A nanobody against the helical face of an RNA recognition motif

An asparagine stands out on one helix of this RNA recognition motif, a polar side chain among alanines, a leucine and a glycine. A loop carrying glutamates follows the helix. Every structure and effect on binding described here comes from prediction, and should be read as a plausible estimate that has not been measured.

Target: MQENNKLYVGNLPYTIDDDALANLFAGIEGVEVAEAKVIIDKFSGRSKGFGFVTVANDEMAQVAITAMNGKEVEGREIVVNIAKPMTNRDDRRPSGGGRQNYGRTYR

Starting nanobody: QVQLVESGGGLVQAGGSLRLSCAASGIIVSDAVMAWYRQDPGKQRALVARIYRSGRTKYDDSVKGRFTISRDNAKNTVHLQMNSLKPEDTAVYYCNAIDLARLREYWGQGTQVTVSS

Backbone model:
Amino acid sequence: MQENNKLYVGNLPYTIDDDALANLFAGIEGVEVAEAKVIIDKFSGRSKGFGFVTVANDEMAQVAITAMNGKEVEGREIVVNIAKPMTNRDDRRPSGGGRQNYGRTYR
Amino acid sequence: QVQLVESGGGLVQAGGSLRLSCAASGIIVSDAVMAWYRQDPGKQRALVARIYRSGRTKYDDSVKGRFTISRDNAKNTVHLQMNSLKPEDTAVYYCNAIDLARLREYWGQGTQVTVSS
């Protein structure tokens, strides 16, 4: 509900930097980009393949989702949706037992 | 190499008209988002008009009904027709391109428009 003008953008080609991400969304009629940030692994300096785009308002965010979600960018279908607020950093994983690392693939 | 070259600026009396042109090389204007920006002394550049790949346009409220952005794909050129000019339209006007194939932004060197009372 809050921050409905910030978009999560996933499955980005690793070649996309902040400026390229901003320019990608600036091509959308009816969208004004305020900020774009690609999340970087601070140890390697490489893109993590996702980022965030802040647009001027909620309506522009919905326009951007409609225009870009599932679109092919440099051979990859990107994912675009409303960024969810972090309740606290690093608490999106279940705290009890860390089950994803112990996965049920067949073990 | 991408290059944008503006022309058509100059001095004009209030109520007059000018036609700015932006000749592009190294990009195809129909594959880019093309725009005109203005810069007032001591201020940051501000959008005046934009034309998207679809041909749809966006204008700053202060120029609606007076200015028209268009492109000539055969000549790889973008124009700004500026009618009913006012002294407050005085500024340096810049051509801007966002090349969606490379995801890069390019600027021209600017052309001065001066509107006298």

Numbering is sequential along each chain, without an antibody scheme. Mutations are always in the nanobody, and each design is built on and compared with the baseline, the best design so far. At the start, CDR3 residues I98, L100 and L103 cover the target helix around N23, L24 and G27, while R56 and K58 in CDR2 form salt bridges with target E29 and E32.

The first design combines I98L, R104S and E105Y in CDR3 and scores far below the baseline. I98 rests on target N23, which R104 and E105 only graze. The variant has no reliable predicted placement, so the loss cannot be traced to any one mutation.

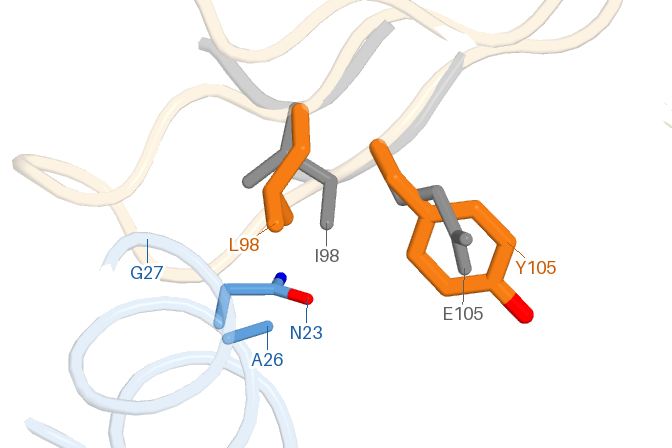
I98L and E105Y overlaid on the baseline pose near target N23, A26 and G27, with old side chains gray, new ones orange and target residues blue. These views use one predicted model apiece and draw its polar contacts as dashes; the text follows the consensus of the predictions, so the two can differ.

V33A in CDR1, with L103N and R104L in CDR3, is predicted to weaken binding greatly. V33 lies against target G27, and L103 against A20, N23 and L24. Shrinking one and making the other polar plausibly removes hydrophobic cover from the helix, although no dependable complex emerges to confirm it.

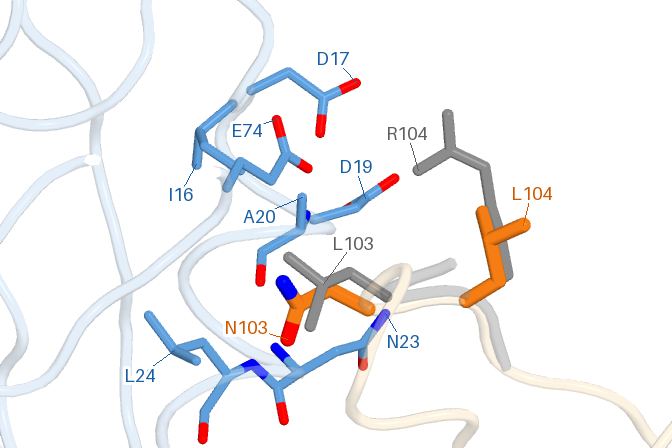
L103N and R104L overlaid on the baseline pose near target D17, A20, N23 and L24.

Pairing S54G in CDR2 with L103I is expected to hurt badly. S54 only brushes target E29, whereas L103 both packs on the helix and hydrogen-bonds to N23 through its backbone. Isoleucine branches closer to the backbone and may fit poorly, or glycine may loosen CDR2; the uncertain pose leaves both possible.

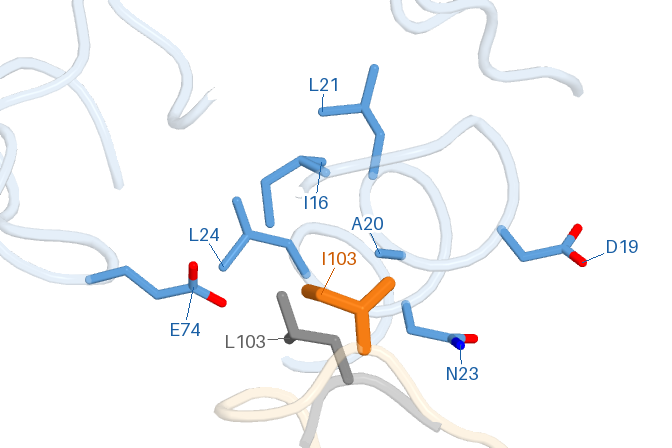
L103I overlaid on the baseline pose near target A20, N23 and L24.

Y52F and K58R in CDR2, together with E105T, score above the baseline and are carried forward. The nanobody shifts on the target. Lacking the hydroxyl, F52 lies on target G27 and E29 instead of I28 and E29; glycine has no side chain, so a flat ring can approach closely. R58 keeps no steady hold on target E32, but T105 settles against N23 and L24. Nanobody Y37 and N96 gain hydrogen bonds to N23, and R50 reaches target A26. Meanwhile L100 leaves G27, and L103 gives up A20 and its hydrogen bond. The gain may belong to the whole rearrangement.

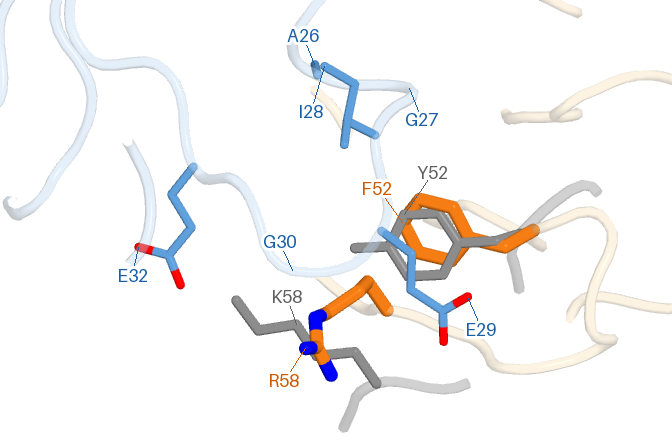
Y52F and K58R beside target G27, I28, E29 and E32.

L100Y and A101D in CDR3 are predicted to strengthen binding, and this design becomes the baseline. In the shifted pose, L100 touches target L24, I28 and M68. Y100 packs on L24, G27 and M68 and adds hydrogen bonds to the backbone of L24 and G27, so tyrosine appears to suit a hydrophobic patch edged by accessible backbone. Nanobody R50 also gains a hydrogen bond to the A26 backbone and contact with G27. Position 101 only skims target V73 before and after, making Y100 the likelier contributor, though it is not tested alone.

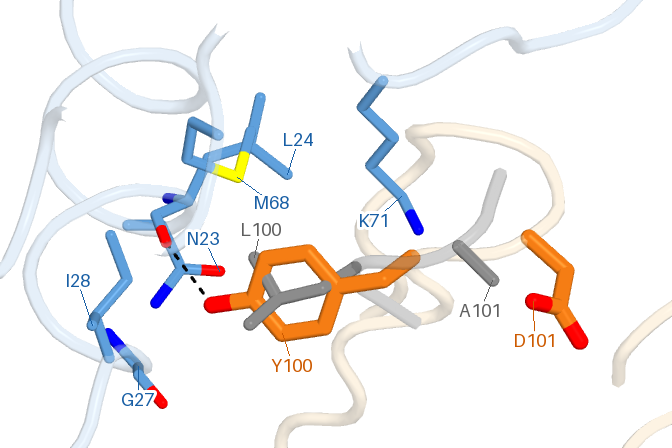
L100Y and A101D, with target L24, G27, I28 and M68.

The combination of S54R, I98F and R102Q falls far below the baseline. S54 now hydrogen-bonds to target E29, I98 sits on N23 and L24, and R102 in CDR3 is peripheral. Arginine might seem a natural partner for E29, but it and phenylalanine both add considerable bulk. Crowding is one possible reason that the complex cannot be modelled with confidence.

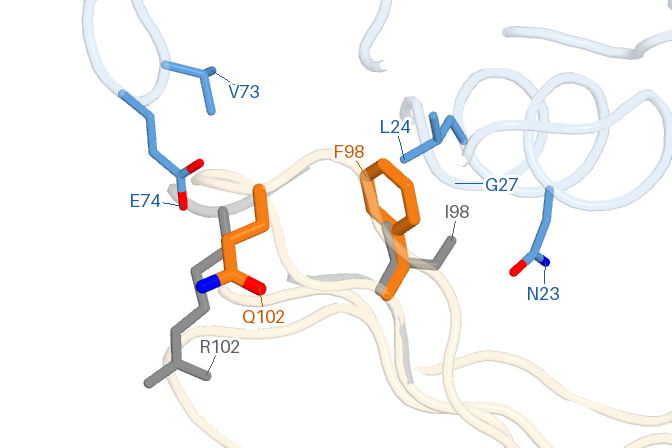
I98F and R102Q overlaid on the baseline pose near target N23, L24 and V73.

I98V, Y100F and T105D are together expected to hurt. V98 still touches target N23 and L24, while D105 trades threonine's packing there for contact with A20 and a hydrogen bond to N23. F100 fills the hydrophobic patch but makes neither of tyrosine's backbone hydrogen bonds, and nanobody R50 and N96 lose their hydrogen bonds too. The extra packing on target I28 apparently does not make up for these polar contacts.

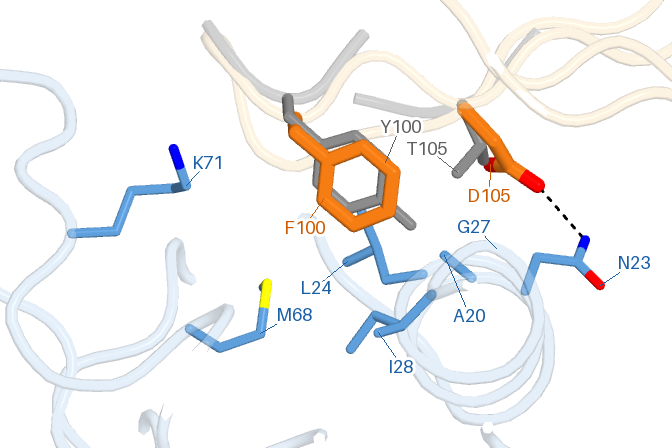
Y100F and T105D among target A20, N23, L24, G27 and M68.

With F52Y and Y100S, predicted binding weakens sharply, and no trustworthy pose remains. Serine keeps a hydroxyl but lacks the ring that covers target L24 and M68 and gives tyrosine its reach. The hydroxyl restored at position 52 may also suit the shifted pose poorly.

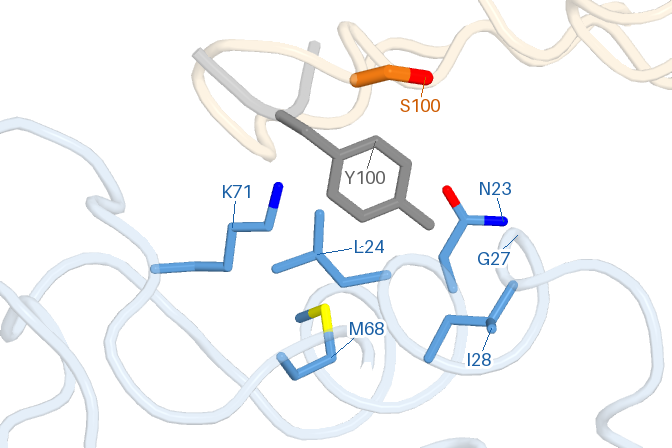
Y100S beside target L24, G27 and M68.

A design carrying V33T, S54D and T105E scores far lower than the baseline. The original residues contact target G27, E29 and the N23–L24 pair, respectively. Aspartate at 54 would put a negative charge where serine hydrogen-bonds to E29, so repulsion is a reasonable suspicion, but the variant's placement is too uncertain to tell.

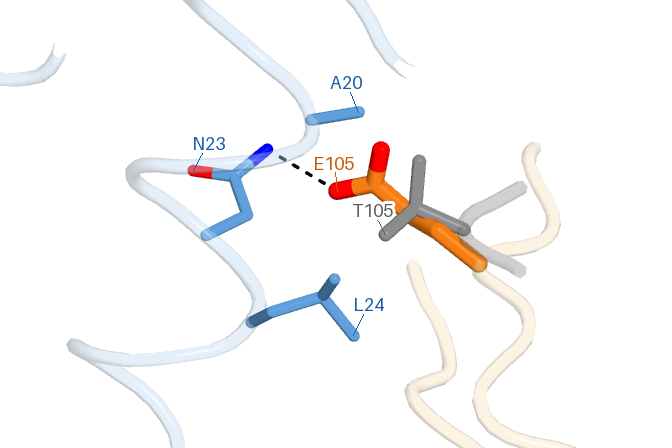
T105E beside target A20, N23 and L24.

R58K, I98L and T105E are expected to help, and all are kept in the new baseline. L98 covers target N23 and L24 as isoleucine did. E105 leaves L24 but packs on A20 and N23 and hydrogen-bonds to N23, whose amide is a good donor for a carboxylate. R58, which by this stage has a salt bridge with target E32, gives way to a lysine that hardly reaches it. The hydrogen bonds from nanobody N96 to N23 and from Y100 to G27 also disappear, so contacts only partly explain the gain. I98L and T105E each appeared in an unsuccessful design earlier, a reminder that a combination's result need not apply to its members.

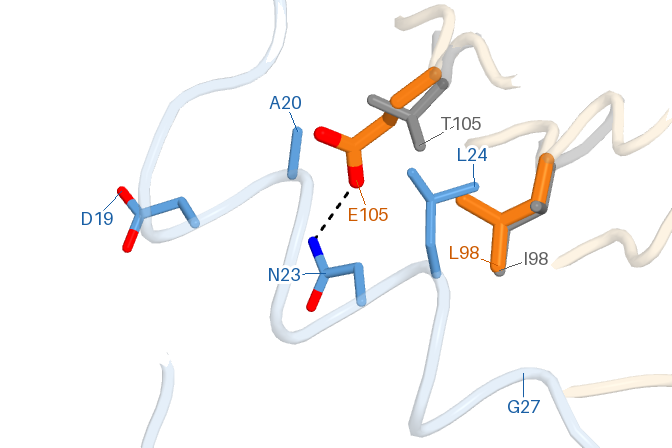
T105E and I98L beside target A20, N23 and L24.

I28T and V33N in CDR1, with E105L, are predicted to weaken binding severely. Nanobody I28 has no lasting target contact, and V33 now only grazes G27, though either could support the loop's shape. Leucine at 105 cannot reproduce glutamate's side-chain hydrogen bond to target N23, which may contribute to the lack of a credible pose.

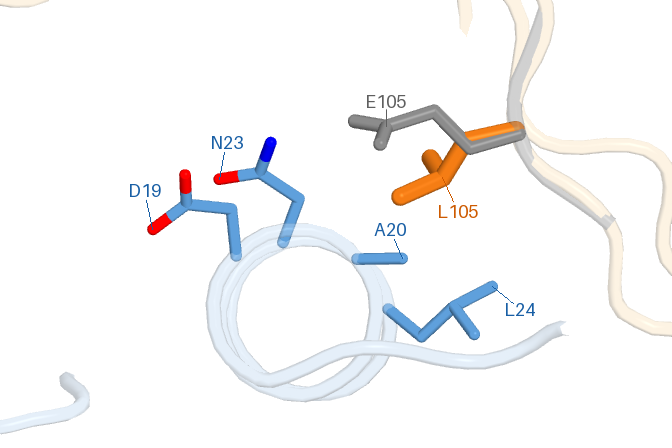
E105L overlaid on the baseline pose near target A20, N23 and L24.

The conservative pair L98I and E105D scores below the baseline. I98 retains the contacts with target N23 and L24. The shorter D105 still touches A20 and hydrogen-bonds to N23, but no longer packs against it. Nanobody F52 and Y100 actually gain contacts, so the result is not readily explained, although a looser fit around N23 may matter.

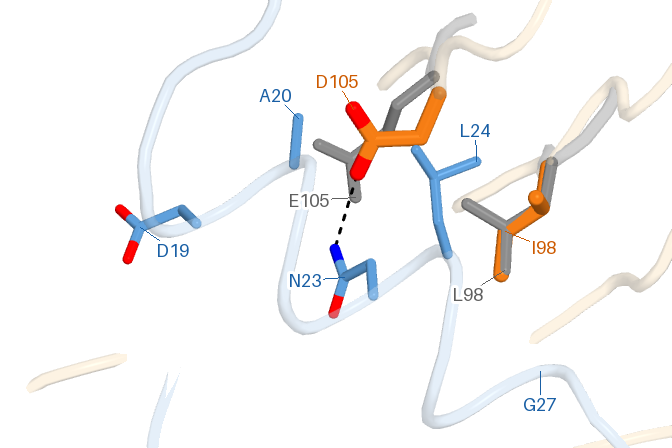
L98I and E105D beside target A20, N23 and L24.

R50G and R56A in CDR2, combined with L98I, are expected to hurt greatly. R50 lies across target A26 and G27 and hydrogen-bonds to the A26 backbone, while R56 pairs with E29. Neither small replacement can do this work, and removing both positive charges near an acidic loop is a likely reason that no clear binding mode is found.

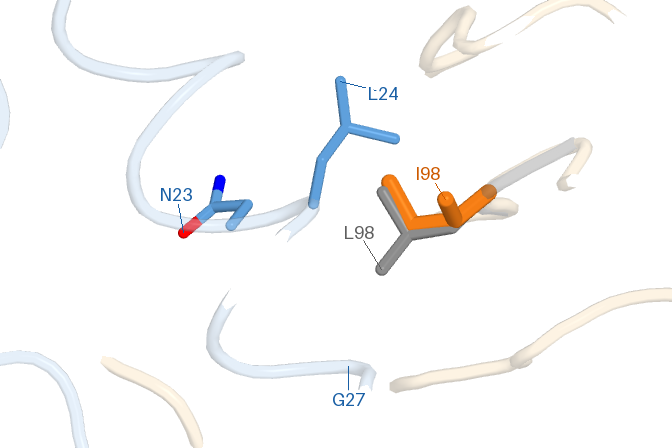
L98I overlaid on the baseline pose near target N23, L24 and G27.

R56L, L103V and R104F produce a design far below the baseline, with no settled pose. Leucine cannot form the salt bridge of R56 with target E29. L103 now occupies a hydrophobic cluster of target P13, L24, V73 and I78, which valine may be too short to fill. R104 makes only glancing contacts.

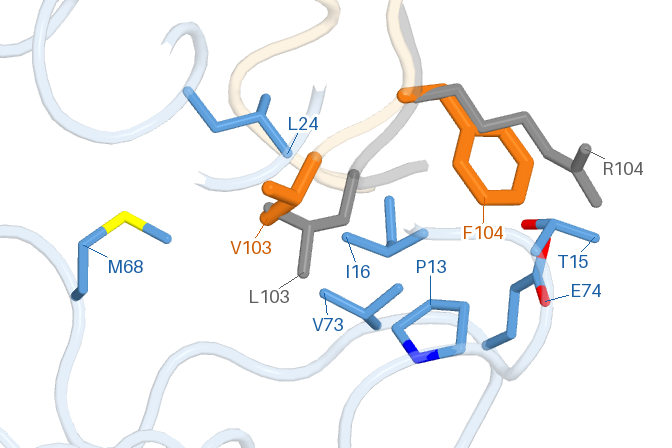
L103V and R104F overlaid on the baseline pose near target P13, T15, L24 and V73.

For L98W with L103V, the prediction is much weaker binding. W98 extends beyond target N23 and L24 to I16 and A20, and hydrogen-bonds to the A20 backbone. V103 keeps P13 and V73 but loses L24 and I78, and nanobody R50 slips off G27. The larger footprint of tryptophan seems not to compensate for an underfilled cluster, and its bulk may itself be a burden.

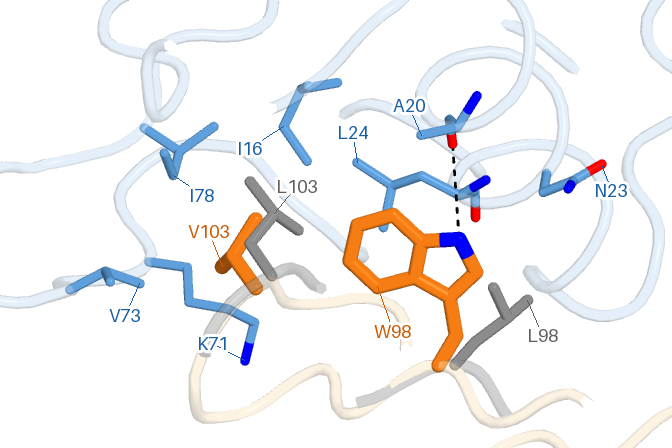
L103V and L98W among target I16, A20, L24, V73 and I78.

R50E and L98N are expected to hurt substantially. Glutamate cannot donate arginine's hydrogen bond to the backbone of target A26, and it brings negative charge toward an acidic surface. Asparagine puts a polar group where leucine covers L24. Either could account for the unreliable pose.

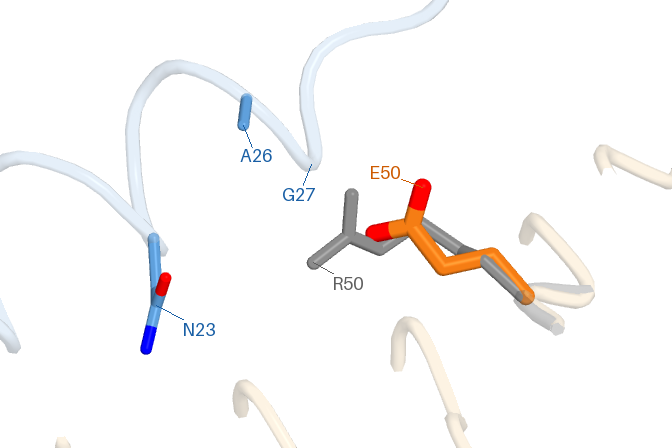
R50E overlaid on the baseline pose near target N23, A26 and G27.

F52S, S54T and Y100P score well below the baseline, with no convincing complex. The design removes the rings that cover target G27 and E29 on one side and L24 and M68 on the other. Proline may also distort CDR3, and these large changes obscure any effect of threonine beside E29.

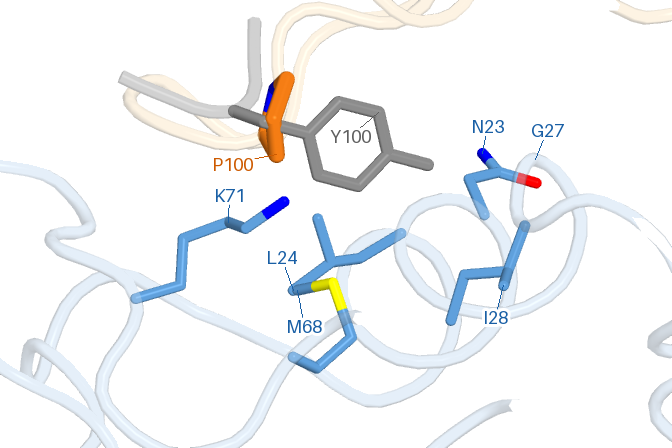
Y100P beside target L24, G27 and M68.

F52L, L98F and Y100W are predicted to weaken binding markedly. All remain hydrophobic, but leucine lacks a flat face for target G27, phenylalanine adds bulk over N23 and L24, and tryptophan lacks the hydroxyl that probably links Y100 to the L24 backbone. The pose is indeterminate, so a mismatch of shape remains an inference.

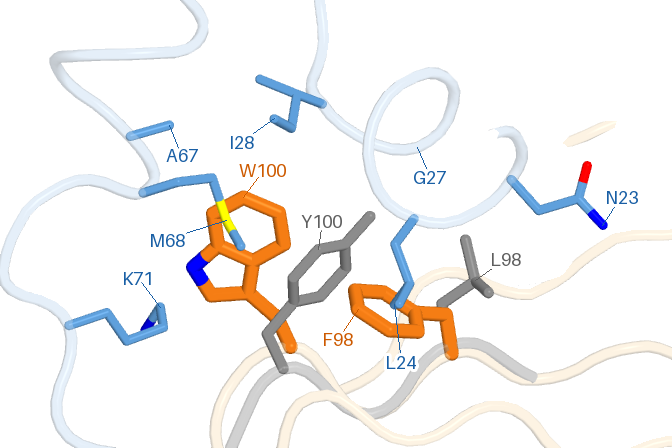
Y100W and L98F overlaid on the baseline pose near target N23, L24, G27 and M68.

The best design overall is the baseline established by R58K, I98L and T105E. It scores far above the starting nanobody and has a confidently predicted interface. Since positions 58 and 105 return to their original residues, its net mutations are Y52F, I98L, L100Y and A101D.

Final nanobody: QVQLVESGGGLVQAGGSLRLSCAASGIIVSDAVMAWYRQDPGKQRALVARIFRSGRTKYDDSVKGRFTISRDNAKNTVHLQMNSLKPEDTAVYYCNALDYDRLREYWGQGTQVTVSS

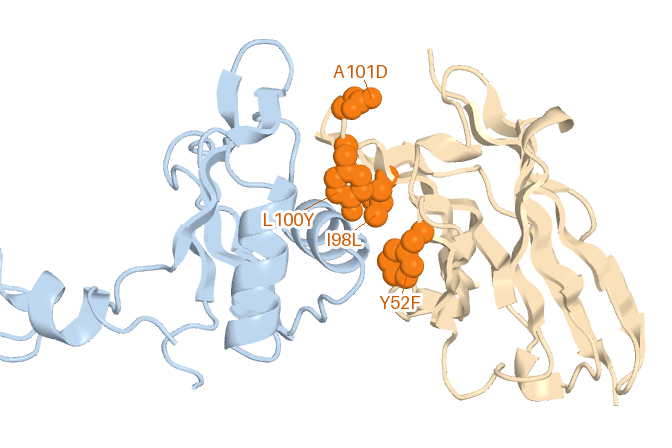
The final complex, with the target pale blue, the nanobody pale orange and side chains that differ from the start as orange spheres.

Against this target, the predictions favor closely fitted hydrophobic side chains in CDR3: leucine at 98 over target N23 and L24, leucine at 103 among P13, L24, V73 and I78, and tyrosine at 100 to cover M68 and hydrogen-bond to the L24 backbone. Target N23 takes polar partners in framework Y37 and the long carboxylate of E105. In CDR2, they favor arginine at 50 for the A26 backbone, phenylalanine at 52 over G27, and a small hydroxyl at 54 with a positive charge at 56 for E29. A salt bridge to target E32 appears dispensable. Because mutations come in groups, the cautions are tentative: avoid large rings at 98, shorter, polar or beta-branched residues at 103, replacing the tyrosine at 100, and removing positive or adding negative charge in CDR2 near the target's acidic loop.